# Design review: a minibinder for a nucleotidyltransferase domain-containing protein

The target was a nucleotidyltransferase domain-containing protein from the PVC group.

Target sequence: MIMRQVQQYVDRLADQFHPERVILFGSMAEGRATADSDVDLMVVMAGAQNGADRALEIRRRIPRSFPLDLIVKTPGEVRRGVQDRDGFICSVLERGKVLYEKRR

Starting binder sequence: QVAEILKKINLKDFKDEEIISIFIDLFIYVTEKAYKKIKSIEELKKYASEVMKELQKAFKKYPPEVRKKFAKRLSRKYRDALWYGRLSLKRRKQ

In silico complex, binder last:
């Protein structure tokens, strides 16, 4: 199924990039996905000052078989988003499904 | 802006489907920066529409079928951006 493919992708991502978290968000996380829905992932990892460049790096190294949106944030950016009551960050944290979380 | 970011990316190594996704990532990245700065949803609509125009212009060199797939995904992400913007405005006023 598509979720098995998503989890396999996330596992490969975590193995190569060692993020703090990978969170599924959007329609798929909310149970309203259609056949045309994207997989929306937020990758929280340190050192990603330019999230767009980090997303490109991930796309070059980890092939995928489904339409995928990749948003990379640092833990600091996530904390600031929560403090600022940012609708996007807060929605991802409140409505998303954590597919990977690093052990402490 | 968008054009400057796209010049730094070597797109030759990516298949058309990945290029679509990269452009969508860029739309999300650029528009999310606006959520804490906008004062109204009308301001966000104007900004997001300008970003969409820039991306679509950069995408004109691709075949019609690829452009159609991009436009369809972009339209969905535009609607998502408006939803996140409305939520951000609501949260700041509480």
């Amino acid at each position: 199924m598509i979720m098995r493919q998503v989890q396999q992708y996330v596992d490969r991502l975590a193995d190569q990039f060692h993020p703090e978290r990978v969170i599924l968000f959007g329609s798929m996380a909310e149970g309203r996905a259609t056949a045309d829905s994207d997989v929306d992932l937020m990758v929280v990892m340190a050192g990603a000052q330019n999230g767009a460049d980090r997303a490109l790096e991930i796309r070059r190294r980890i092939p995928r078989s489904f339409p995928l949106d990749l948003i990379v944030k640092t833990p600091g950016e996530v904390r600031r988003g929560v403090q600022d009551r940012d609708g996007f960050i807060c929605s991802v944290l409140e409505r998303g499904k954590v597919l990977y979380e690093k052990r402490r | 802006q968008v054009a400057e970011i796209l010049k730094k990316i070597n797109l030759k190594d990516f298949k058309d489907e990945e290029i679509i996704s990269i452009f969508i990532d860029l739309f999300i990245y650029v528009t999310e920066k606006a959520y804490k700065k906008i004062k109204s949803i009308e301001e966000l609509k104007k900004y997001a529409s300008e970003v969409m125009k820039e991306l679509q212009k950069a995408f004109k060199k691709y075949p019609p079928e690829v452009r159609k797939k991009f436009a369809k995904r972009l339209s969905r992400k535009y609607r998502d951006a408006l939803w996140y913007g409305r939520l951000s405005l609501k949260r700041r006023k509480q």

All structures and effects described here came from computational prediction of the interface, and none was measured.

## Variant 1: L87E

Binder L87, in helix 4, rested against target G87. Changing it to glutamate was predicted to tighten the binder's hold relative to the starting design. E87 only grazed target G87 and S91, so the contacts did not explain the gain. L87E was kept in the baseline, the best design so far, on which each new variant was built.

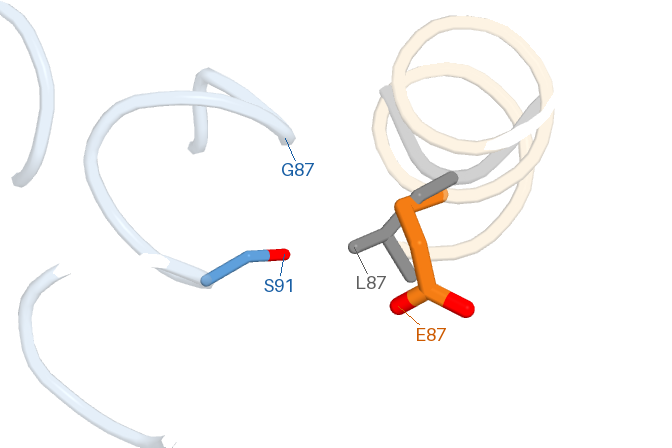
L87E is shown with the old side chain in gray, the new one in orange, and target G87 and S91 in blue. Dashes in these pictures mark polar contacts in a single prediction; some don't hold up in repeat predictions, and the text doesn't count them.

## Variant 2: R76H

Binder R76, in helix 4, formed a salt bridge with target D38 and a hydrogen bond to the backbone of target D36. Predicted binding was preserved under R76H. The shorter, mostly neutral histidine made no lasting contact, suggesting that both interactions were dispensable. The baseline kept R76.

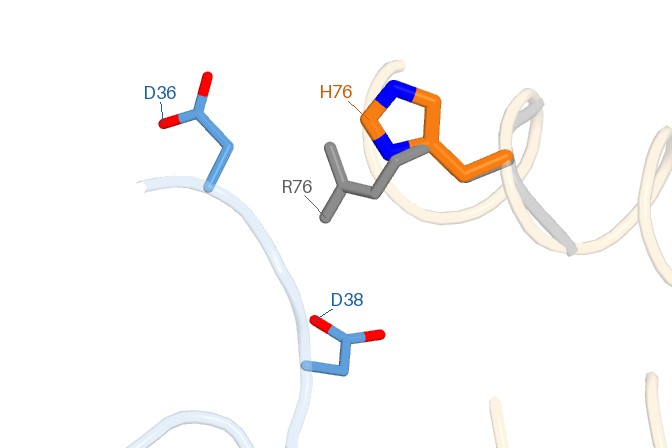
R76H is shown beside target D36 and D38.

## Variant 3: E18N

Binder E18, in helix 2, lay against target R59 and R64 and formed salt bridges with both. In the prediction, E18N seemed unfavorable to binding. N18 made only a hydrogen bond to target R64, and the backbone of binder E17 lost its bond to that arginine. A short, neutral amide was probably a poor substitute for an acid between positive charges. The change was dropped.

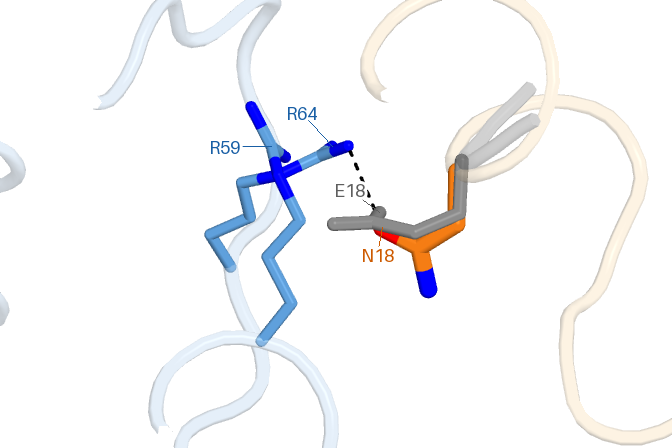
E18N is shown with target R59 and R64.

## Variant 4: R76E

This change reversed the charge of binder R76, the partner of target D38 and the D36 backbone. The modelled complex was likely no different in strength from the baseline. E76 sat near the like charge of target D38, while binder D13 gained a salt bridge with target R60. Together with R76H, this suggested that position 76 contributed little. The change was not retained.

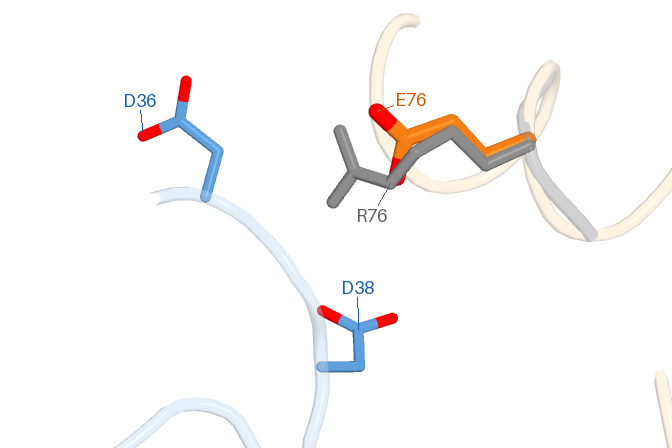
R76E is shown beside target D36 and D38.

## Variant 5: Y84P

Binder Y84, in helix 4, packed against target F88 and S91. With proline in its place, the predicted hold was far looser. The binder could not be placed reliably on the target, leaving no new contacts to interpret. Proline removes the aromatic ring and tends to break helices, and either could have been responsible. Y84 stayed.

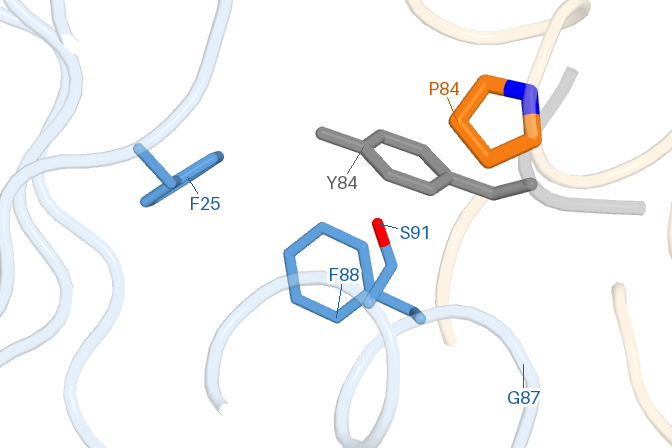
Y84P is shown with target F25, G87, F88 and S91.

## Variant 6: Q94E

Q94, the binder's last residue, lay in a loop and only brushed target R85. Computed binding was unchanged under Q94E. The glutamate was just as loosely engaged with that arginine, perhaps because a chain end is too mobile to hold a salt bridge. The baseline stood.

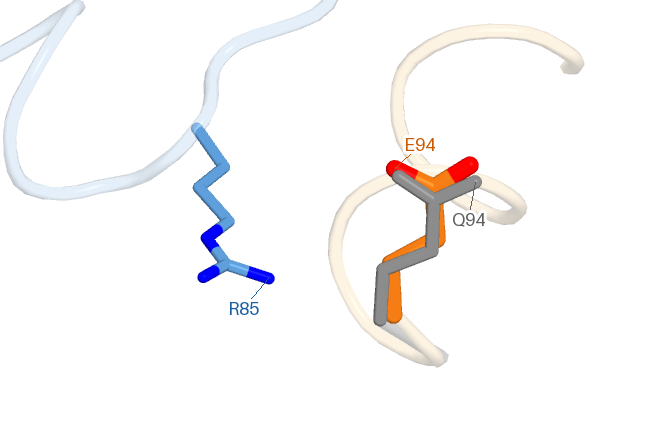
Q94E is shown near target R85.

## Variant 7: K33G

Binder K33, in helix 2, had no stable contact with the target. Placed in the baseline, K33G appeared inconsequential for predicted binding. G33 made no contact either, and the helix apparently tolerated a flexible glycine here. The change was not carried forward.

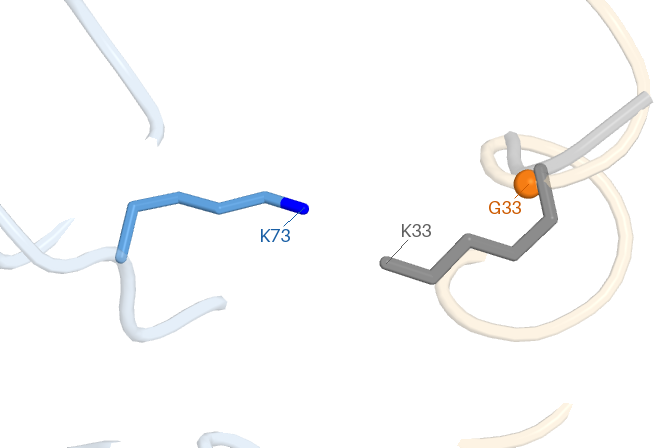
K33G is shown with target K73.

## Variant 8: R91Q

Binder R91, in helix 4, lay along target R85 and C90 and formed a salt bridge with target E94. The complex bearing R91Q was predicted to be looser than the baseline. Q91 still touched target R85 but lost C90 and E94, so arginine's reach, its charge or both probably mattered. R91 was retained.

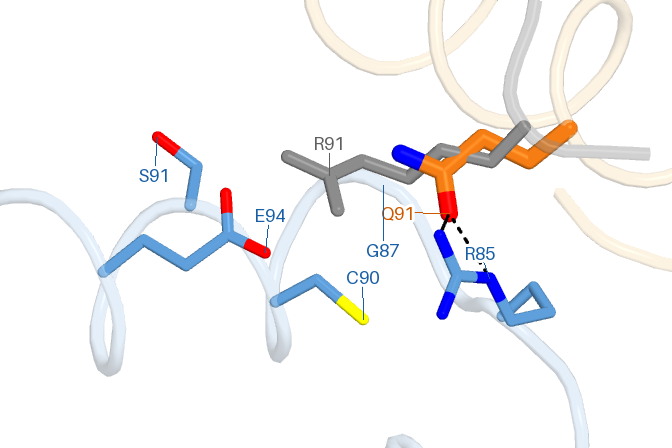
R91Q is shown with target R85, G87, C90, S91 and E94.

## Variant 9: S21E

Binder S21, in helix 2, made a hydrogen bond to target R64. Changing it to glutamate tightened the predicted hold. E21 formed salt bridges with target R59 and R64 and packed against target P67 and L68. Elsewhere, the backbone of binder N10 gained a hydrogen bond to target R60, while that of binder E17 lost its bond to target R64. The gain plausibly came from placing a negative charge within reach of both R59 and R64. S21E joined L87E in the baseline.

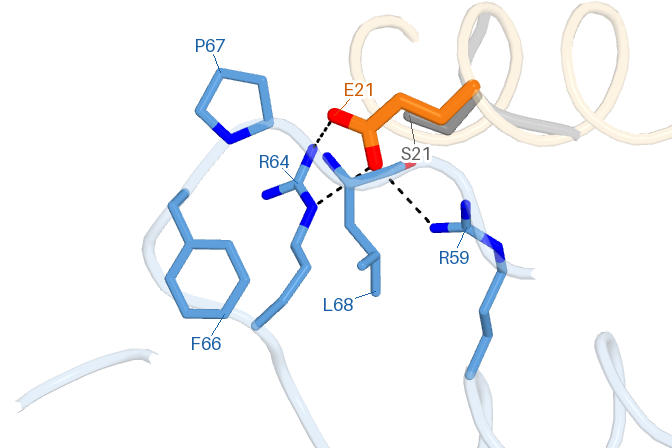
S21E is shown with target R59, R64, F66, P67 and L68.

## Variant 10: I28M

Binder I28, in helix 2, sat against target D69 and I71. Modelled binding held level under I28M. M28 covered the same residues, and binder Y29, E32 and E87 gained packing against target G51, I71 and G87, respectively. Binder K77 lost its salt bridge with target D38. Either hydrophobic side chain seemed to suit the site, and I28 remained.

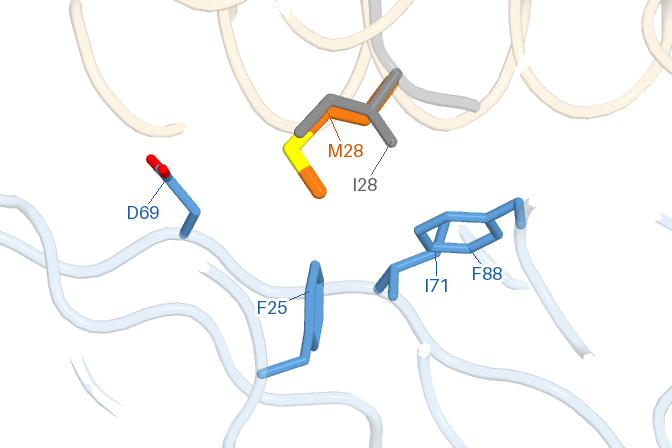
I28M is shown with target F25, D69, I71 and F88.

## Variant 11: Y29Q

Binder Y29, in helix 2, skimmed target N50, G51 and A52. Y29Q seemed to make no difference to predicted binding. Q29 settled against target G51 and A52 and hydrogen-bonded to the A52 backbone, but the closer contact brought no evident benefit. The tyrosine stayed.

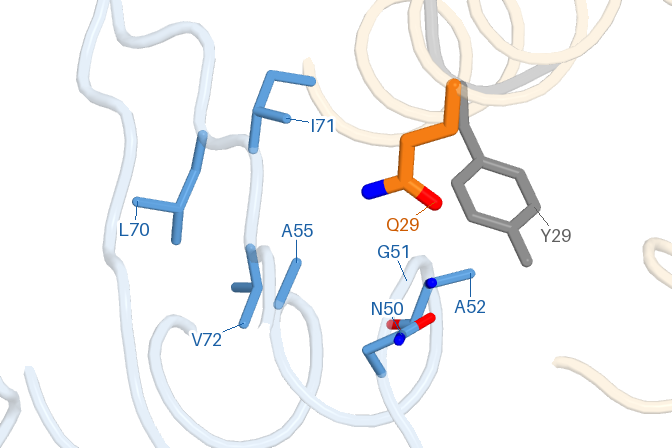
Y29Q is shown among target residues including N50, G51 and A52.

## Variant 12: E21D

This change shortened binder E21, which bridged target R59 and R64 and touched target P67 and L68. The complex was expected to be about as tight as the baseline. D21 kept both salt bridges, packed against target R59 and L68, and hydrogen-bonded to the L68 backbone.

Binder E17 regained its backbone bond to target R64, and binder R73 came near that same positive residue. Target R59 lost its salt bridge with binder E18 and its packing with binder I22. Negative charge at position 21 apparently mattered more than length. E21 was kept.

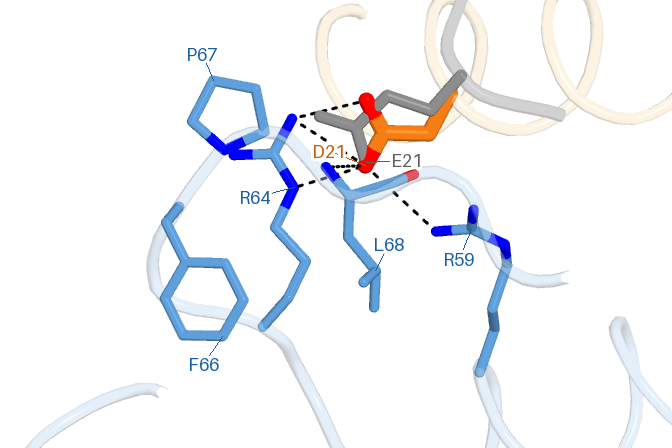
E21D is shown with target R59, R64, F66, P67 and L68.

## Variant 13: E18R

In this baseline, binder E18 touched target R59 and R64 and had a salt bridge with R59. Predicted binding was impaired under E18R. R18 scarcely reached target R64. Binder F14 and I22 lost contact with target R59, and binder N10 lost its bond to target R60, although binder Y29 gained packing against target N50 and G51. As with E18N, removing an acid from this basic patch was the likely cost. The change was discarded.

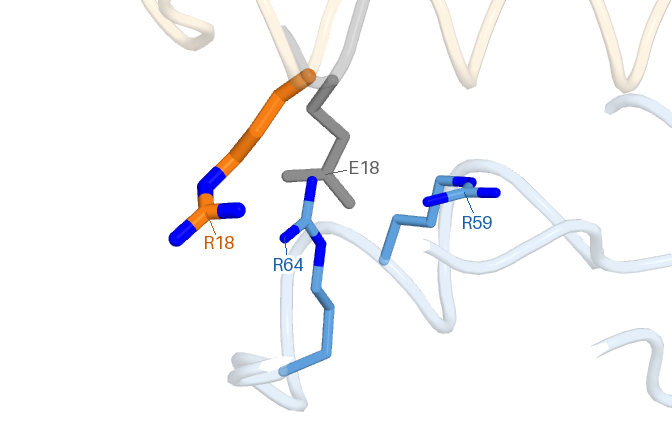
E18R is shown with target R59 and R64.

## Variant 14: F14K

Binder F14, in the loop before helix 2, lay across target L56, R59 and R60. In the prediction, F14K appeared strongly unfavorable to binding. K14 found no stable contact. Binder N10 also lost its bond to target R60, while binder E18 lost its salt bridge and I22 its packing with target R59. The ring probably anchored this region on the leucine and the nonpolar stems of the arginines, whose charge would repel lysine. F14 stayed.

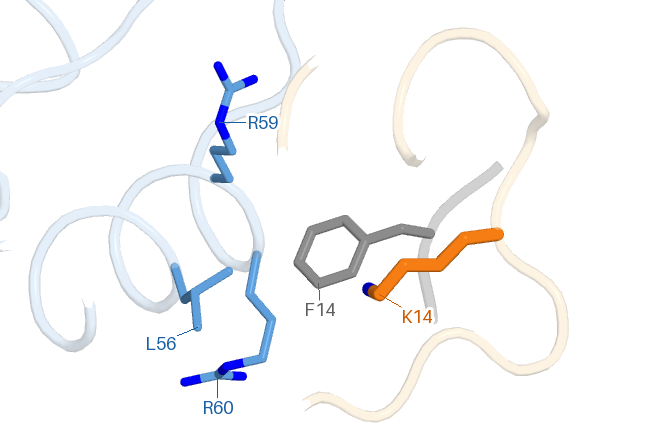
F14K is shown with target L56, R59 and R60.

## Variant 15: I24V

Binder I24, in helix 2, made only glancing contact with target D69. The modelled complex bearing I24V was likely no tighter or looser than the baseline. V24 was equally peripheral, suggesting that the extra carbon had done little at the interface. The change was not adopted.

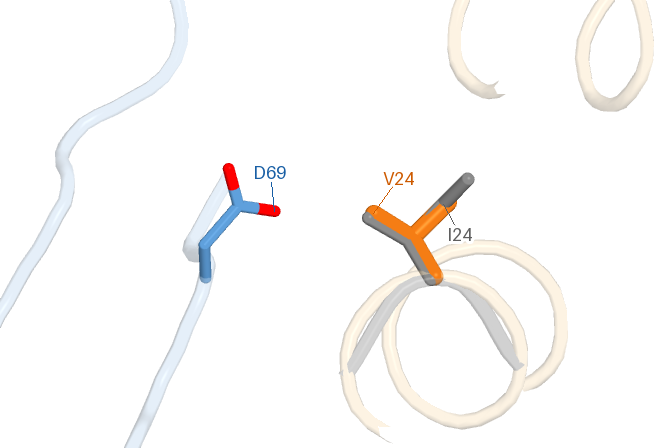
I24V is shown near target D69.

## Variant 16: E32S

Binder E32, in helix 2, formed a salt bridge with target K73 and leaned on target F88. With serine there, the computed hold was tighter. S32 hydrogen-bonded to target K73 and still touched F88, while binder Y29 gained packing against target G51 and a hydrogen bond to its backbone. The smaller side chain may have let this stretch of helix seat better, outweighing the lost salt bridge. E32S entered the baseline.

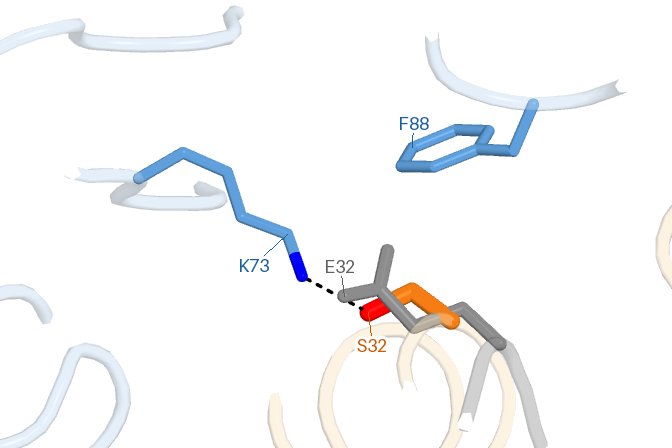
E32S is shown with target K73 and F88.

## Variant 17: Y29Q alongside S32

Binder Y29 now rested on target G51 and A52 and hydrogen-bonded to the G51 backbone. Predicted binding was again preserved under Y29Q. Q29 touched target G51 and bonded instead to the backbone of target V72. Either side chain seemed able to find a backbone partner here, and Y29 remained.

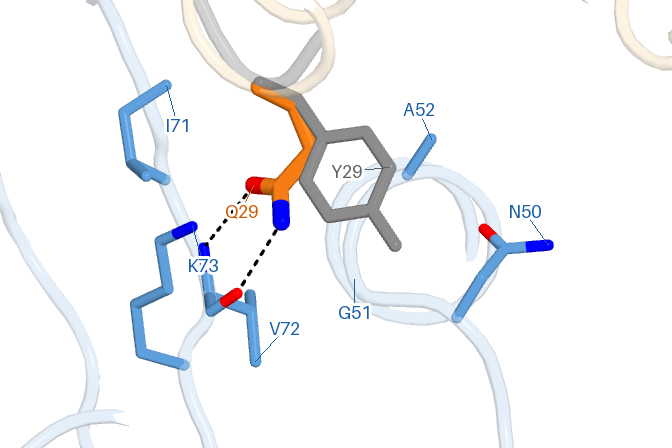
Y29Q is shown among target residues including G51, A52 and V72.

## Variant 18: S75G

Binder S75, in helix 4, had no persistent partner on the target. S75G seemed to have no bearing on computed binding. G75 likewise made no contact, consistent with a position outside the interface. The serine was kept.

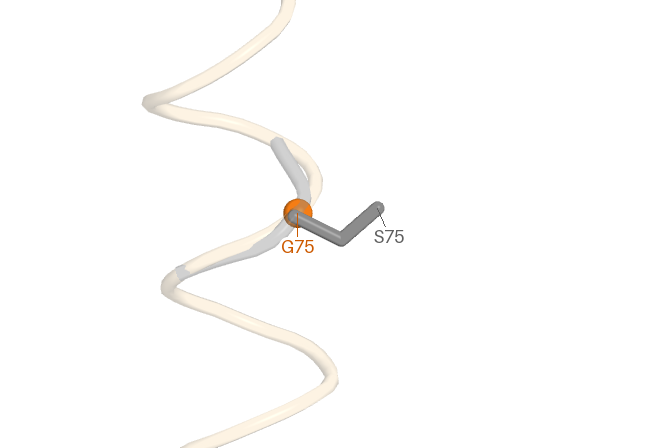
S75G is shown with no target residue close enough to be drawn.

## Variant 19: D13E

Binder D13, a loop residue, had paired with target R60 in the starting design but had no firm contact in this baseline. The complex bearing D13E was predicted to be about as tight as the baseline. E13 packed against target R60 and formed a salt bridge with it, and binder E18 gained contact with target R64. Binder N10 lost its backbone bond to target R60, so one interaction may simply have replaced another. The change was not kept.

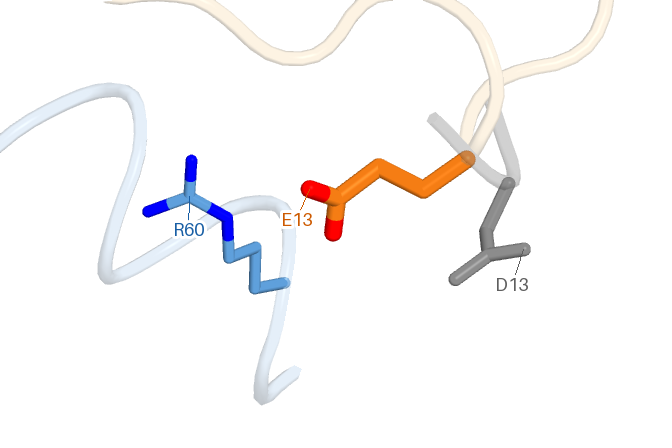
D13E is shown with target R60.

## The final design and what the predictions favored

The best design carried S21E, E32S and L87E. It was predicted to bind far better than the starting design, and its interface was modelled with confidence.

Final binder sequence: QVAEILKKINLKDFKDEEIIEIFIDLFIYVTSKAYKKIKSIEELKKYASEVMKELQKAFKKYPPEVRKKFAKRLSRKYRDALWYGRESLKRRKQ

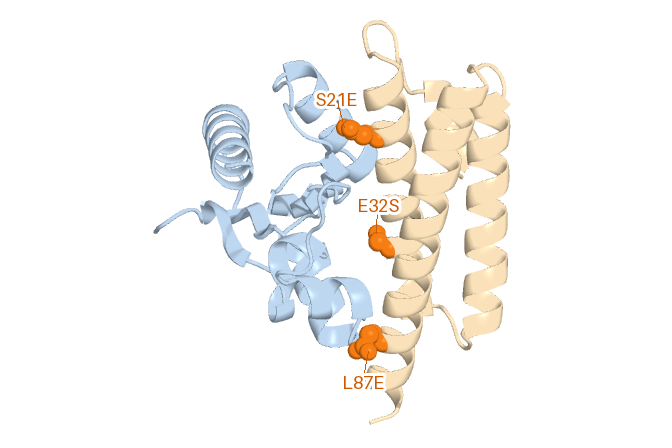
The whole final complex is shown with the target in pale blue, the binder in pale orange, and the side chains that differ from the start as orange spheres.

Around target L56, R59, R60 and R64, the predictions favored an aromatic anchor supported by acids: binder F14, E18, and either glutamate or aspartate at position 21. Further along helix 2, they accepted isoleucine or methionine at 28 and tyrosine or glutamine at 29, and preferred a small polar serine to glutamate at 32, opposite target K73 and F88.

In helix 4, they favored the ring of binder Y84 against target F88 and S91, and the long, positive R91 reaching target E94. Glutamate outperformed leucine at binder position 87 for no clear structural reason. Binder R73 and K77 paired with the acidic patch of target D38, D40 and D69, and binder D25 engaged target R59 and the L70 backbone, but these positions were never varied, so their importance was untested.

The predictions argued most strongly against lysine at binder position 14 and proline at 84, and also against asparagine or arginine at 18 and glutamine at 91. The changes tried at binder positions 13, 24, 33, 75, 76 and 94 left expected binding about the same, even where a salt bridge was gained or lost.